The target is a MarR family winged helix-turn-helix transcriptional regulator from Thermodesulfobacteriota.

Target sequence: MLNNTLAARLKASGIDMTSEQWGAIIILLNEGAMSQGHLGERLHLEKSSVSRLTNGLEKRGWIERTKDSKDSRQRLVEPTPKALETAEQCAIIARSIHEEAQLGMNESEMIASRSLLTKIIKNLEGASK

Starting minibinder, the initial baseline: SIVKALAYIAVLVSFPPPDDDVVDYRPFDLAYDVQIKAENAVGDEESDLKVLDAMLELIKYVNEKDAERKKRKAKKKKHHQ

All structures and binding effects here are computed, not measured.

The first variant combines V22K, V23P, L52M and K77A. Of the original residues, only L52 in binder helix 3 holds a steady contact, against the target's I121, L124 and E125. Predicted affinity is about the same, so the baseline stands. M52 keeps those partners, as suits a similarly sized hydrophobic side chain, and P23 reaches the target's E88.

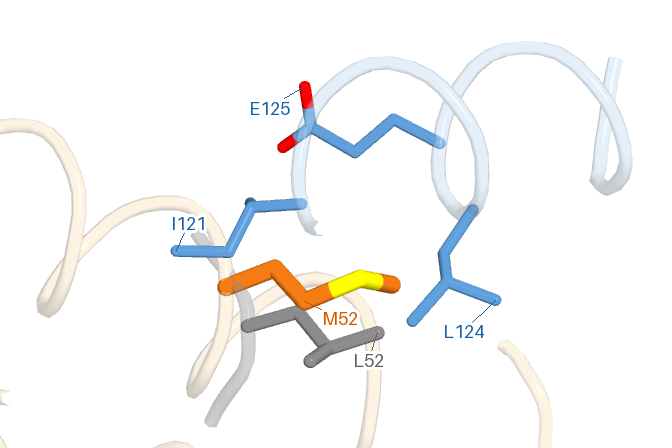
L52M beside target I121, L124 and E125, with the old side chain gray, the new one orange and target residues blue. Throughout, dashed lines are the polar contacts of just the one model drawn; the text counts only contacts that most of the models share.

Next come Y8R in helix 1, where tyrosine touches target L2, and Y25F in helix 2, where tyrosine meets target L29 and A87. Against the baseline, modelled binding is stronger, and this variant becomes the new baseline. R8 has no steady contact, but F25 adds target I26, L84 and E88, plus a backbone hydrogen bond to N30. Shedding the hydroxyl may let the ring settle into this mostly nonpolar patch, though neither mutation is tested alone.

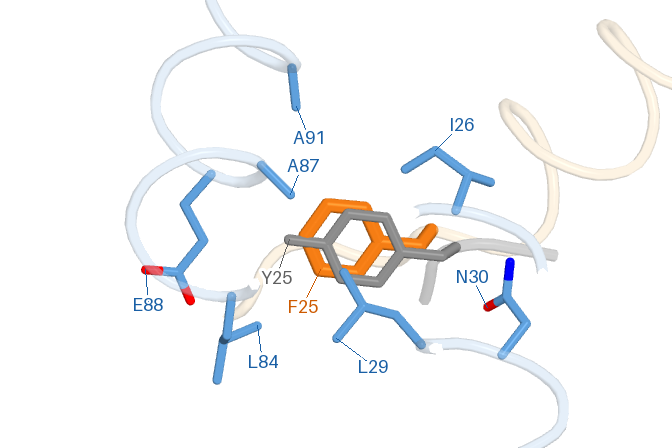
Y25F with target I26, L29, N30, L84, A87 and E88.

L6A, F25R, K70E and K73E are tried together. L6 rests on target L117 and I120, F25 fills its patch, K70 grazes target E107 and I111, and K73 has no steady partner. The complex is predicted to be far less stable. No reliable pose emerges, so contacts cannot explain the result, but shrinking one hydrophobic contact and putting a charge into another are plausible costs.

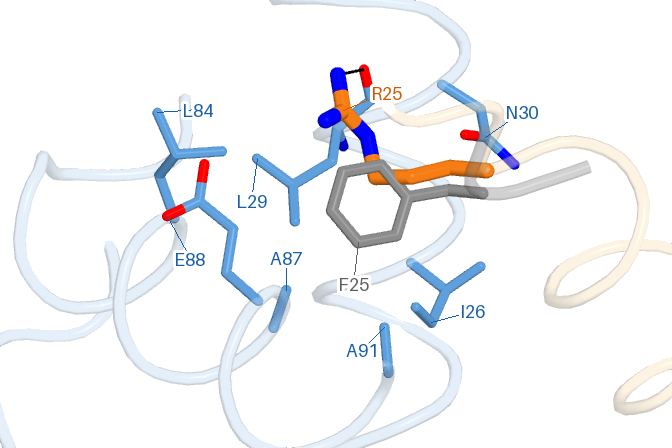
F25R with target I26, L29, L84 and A87.

P17E and P18D alter the loop after helix 1, where both prolines brush target R95 and P18 also brushes E99. In this model, the pair leaves the binder much worse at binding. Again there is no dependable pose. The loop may need some proline rigidity, or may tolerate added negative charge poorly in an already acidic stretch.

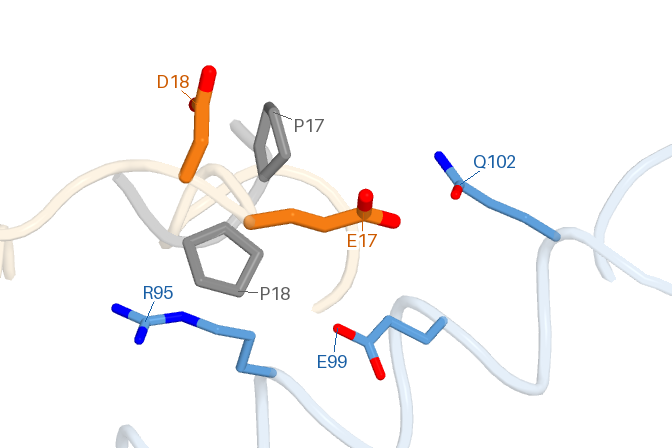
P17E and P18D near target R95, E99 and Q102.

F28Y changes a helix 2 ring lying against target W22, I26, A91 and A94, while E45D shortens a helix 3 residue touching target S128. This variant is expected to engage the target about as tightly as the baseline, which is kept. Y28 gives up A94 but hydrogen bonds to R95 and the backbone of A91, perhaps an even trade. D45 only skims S128.

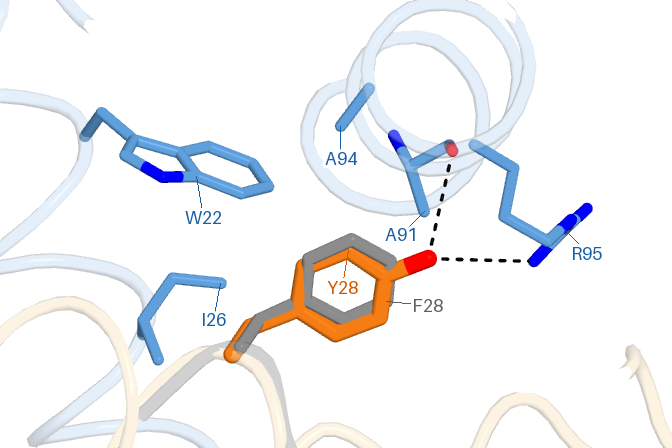
F28Y with target W22, I26, A91, A94 and R95.

Another variant carries R26Q, F28V, L52V and I59S. R26 has a backbone hydrogen bond to target N30, F28 and L52 sit as before, and I59 lies against target R114 and L117. With these applied, the modelled interaction weakens sharply. Q26 still bonds to N30, but V28 loses both target alanines, V52 loses I121 and L124, and S59 meets only T118. Smaller side chains probably leave gaps along both helices.

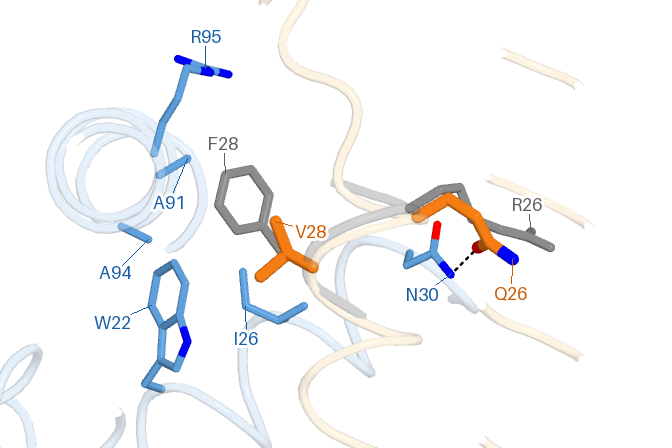
F28V and R26Q with target W22, I26, N30, A91 and A94.

P16Y replaces a loop proline grazing target R95, and F28R replaces the ring beside target W22. Predicted affinity falls far below the baseline. Y16 finds no steady partner and R28 retains only I26. A flexible, charged side chain seems a poor substitute for an aromatic ring here, although the loop mutation may contribute.

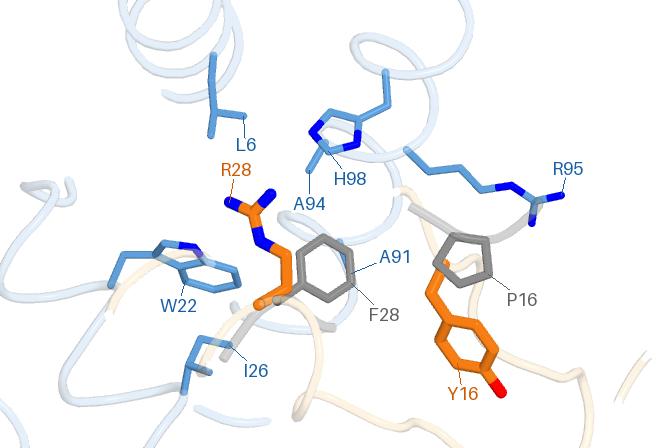
F28R and P16Y with target W22, I26, A91, A94, R95 and H98.

A10E, F25I, K37E and D66S span all three helices. A10 lightly touches target L117 and K37 target H44, F25 occupies its patch, and D66 forms a salt bridge with target R114. Compared with the baseline, computed binding is much weaker. I25 keeps only L29 and N30, E10 puts a charge against L117, and R114 loses both the salt bridge and its contacts with binder V13. These changes apparently outweigh new polar bonds, including one from E37 to H44.

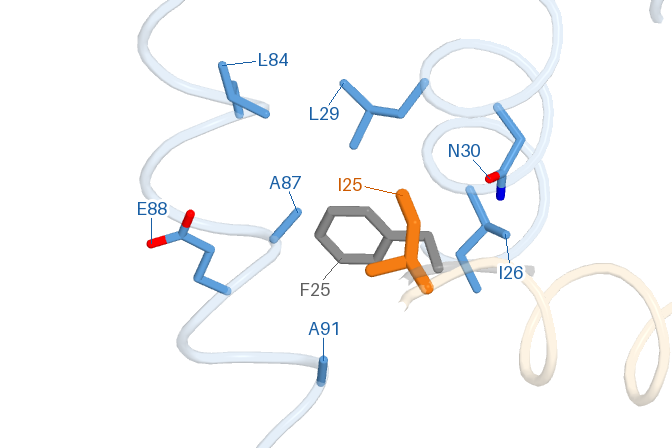
F25I with target I26, L29, N30, L84, A87 and E88.

E45S and L49R affect helix 3 residues touching target S128 and E125, respectively. The predicted complex is about equally stable, and the baseline stays. S45 loses steady contact and R49 merely grazes E125, suggesting that this edge of the interface contributes little.

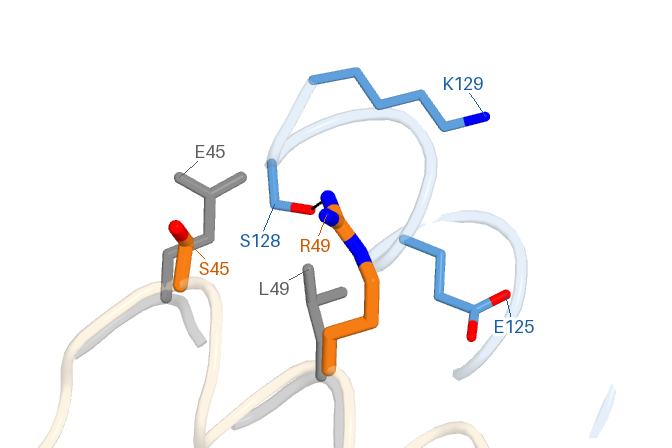
L49R and E45S near target E125, S128 and K129.

F15D, F25T, F28M and L56Q replace the loop residue against target H98, both helix 2 phenylalanines, and a leucine against target T118 and I121. The model suggests a far poorer binder. It gives no trustworthy pose to inspect, but losing so much hydrophobic surface at once is a likely cause.

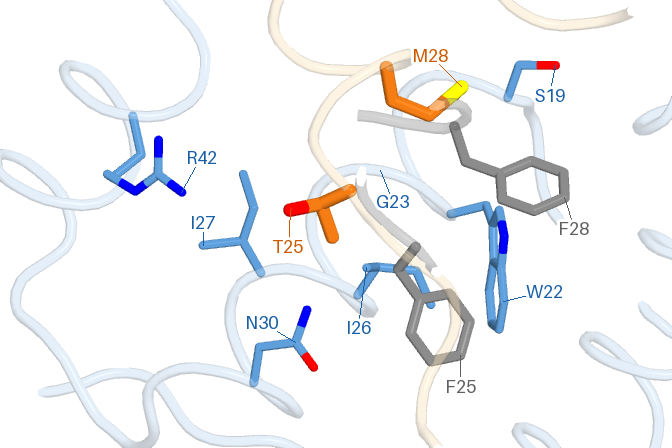
F25T and F28M with target W22, G23, I26, I27 and N30.

F15Y and V62S change residues contacting target H98 and R114, respectively. This binder is predicted to hold on about as tightly as the baseline and is not carried forward. Y15 stays against H98 and hydrogen bonds to R95, while S62 still meets R114. Both sites border polar side chains, which may explain why a hydroxyl is tolerated.

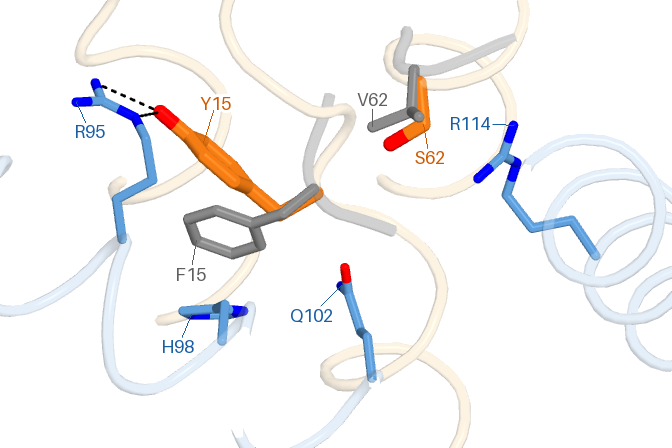
F15Y and V62S with target R95, H98, Q102 and R114.

S14D, F25I, N40T and N63E follow. S14 brushes target R114, N63 hydrogen bonds to it, N40 touches target H44, and F25 fills its patch. With these mutations, binding is expected to weaken. I25 misses L84, A87 and E88, neither new acid forms a salt bridge with R114, and binder V13 loses its hold on that arginine. Either the missing ring or the disturbance around R114 could be responsible.

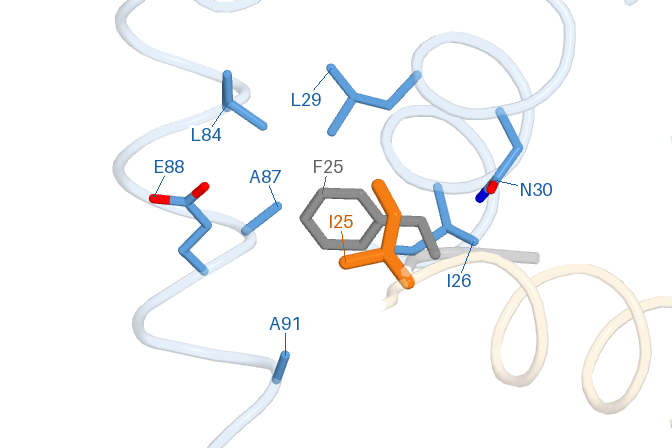
F25I with target I26, L29, L84, A87, E88 and A91.

L6I, L12Y, F25W and Y32L come next. Besides F25, these replace L6 against target L117 and I120, L12 against L2 and A101, and Y32 against G23 and L43. Computed affinity is roughly retained, leaving the baseline in place. W25 keeps most of the patch and extends to W22 and A91, so a larger ring seems to fit. Any gain may be offset as I6 loses I120, Y12 loses A101 and L32 trades L43 for I27.

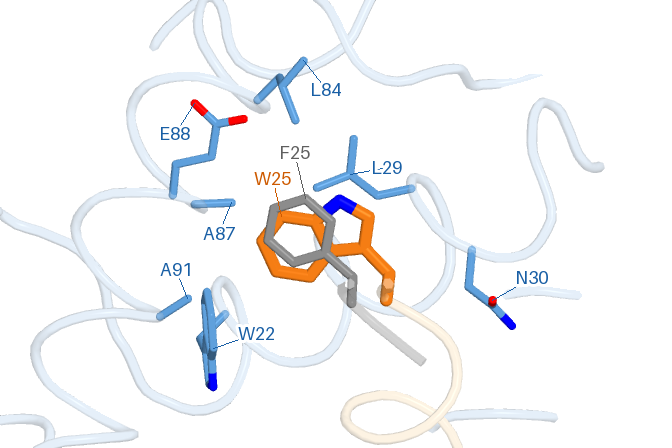
F25W with target W22, L29, L84, A87, E88 and A91.

F15Y, F25I, R26F and D29K revisit the residues at target H98, the nonpolar patch and N30. D29 touches target I26 and I27, hydrogen bonds to N30 and pairs with R42, but lies near the like-charged E31. Relative to the baseline, predicted binding is weaker. I25 holds only L29, the hydrogen bonds to N30 disappear, and K29 puts a positive charge near R42. Poorer packing and repulsion probably both count, whereas F15Y was tolerated earlier.

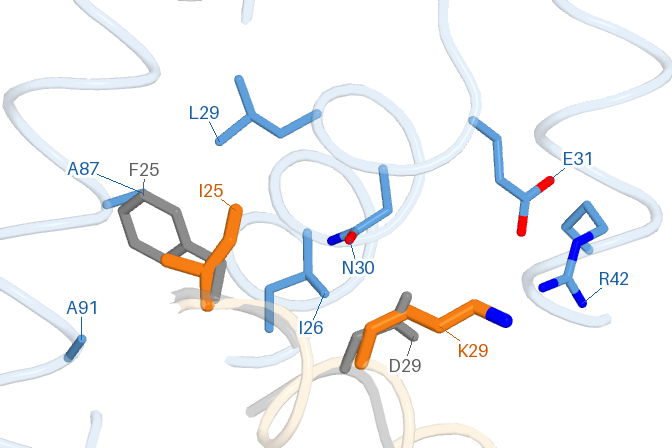
D29K and F25I with target I26, L29, N30, E31 and R42.

F28A and Q35A trim the ring beside target W22 and a helix 2 glutamine that only skims target L2 and N3. The modelled complex becomes much less stable. A28 reaches just I26, and A35 has no steady contact. Since Q35 touched so little, the vacated ring site is the likelier cause.

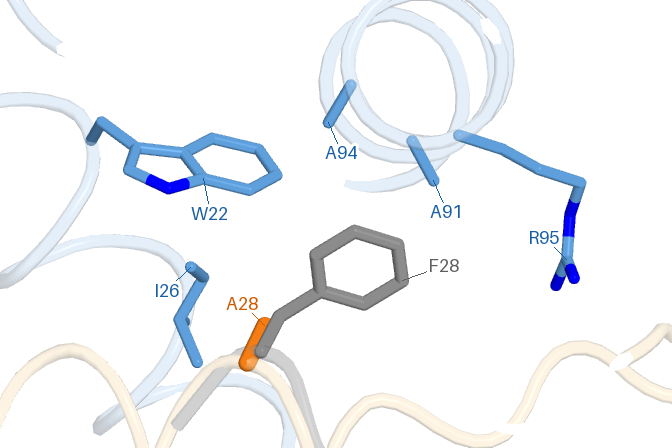
F28A with target W22, I26, A91, A94 and R95.

L12I, P17I, D29S and K37L are combined. L12 touches target L2 and A101 and bonds through the backbone to Q102. P17 grazes target R95, D29 sits between target E31 and R42, and K37 grazes target H44. In this model, the binder becomes better at binding, and the variant is the new baseline. S29 keeps the N30 hydrogen bond without a charge near E31, while binder D33 takes over the R42 salt bridge. L37 settles against H44, I12 keeps A101 and Q102, and I17 brushes E107. Reduced repulsion and added packing may both help, but no single mutation can be credited.

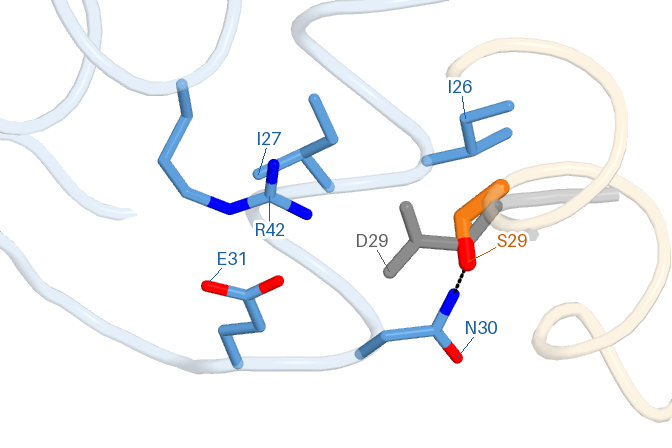
D29S with target I26, I27, N30, E31 and R42.

The best predicted design therefore carries Y8R, L12I, P17I, Y25F, D29S and K37L, and its interface is modelled with confidence.

Final sequence: SIVKALARIAVIVSFPIPDDDVVDFRPFSLAYDVQILAENAVGDEESDLKVLDAMLELIKYVNEKDAERKKRKAKKKKHHQ

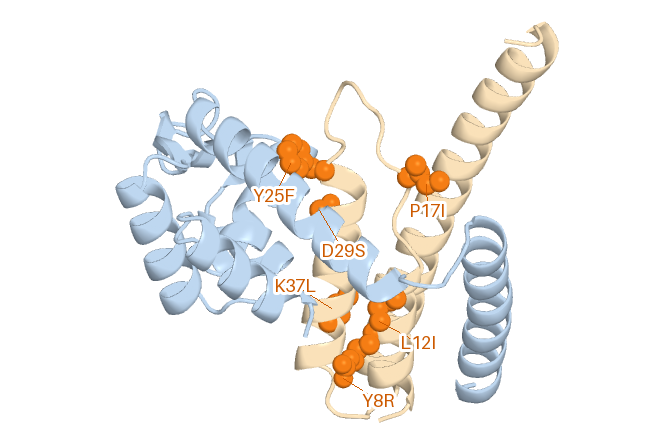
The final complex, with the target pale blue, the binder pale orange and the side chains that differ from the start as orange spheres.

The predictions favor aromatic rings at binder positions 25 and 28. Phenylalanine at 25 covers target L29, L84 and A87, with tryptophan tolerated, and phenylalanine or tyrosine at 28 lies against W22 and A91. Every variant with a nonaromatic residue at either site fares worse, though always alongside other mutations.

They also favor keeping hydrophobic side chains at binder positions 6, 52, 56 and 59 against target L117, I120, I121 and L124, and a ring at 15 against H98. Binder V13, N63 and D66 are best left to hold target R114. A small, neutral hydrogen-bonding residue at 29 and leucine at 37 appear in the best design, while 45, 49 and 62 seem permissive. The changes to avoid are shrinking or charging the hydrophobic contacts, placing a positive charge near target R42, and replacing both P17 and P18 in the binder with acids.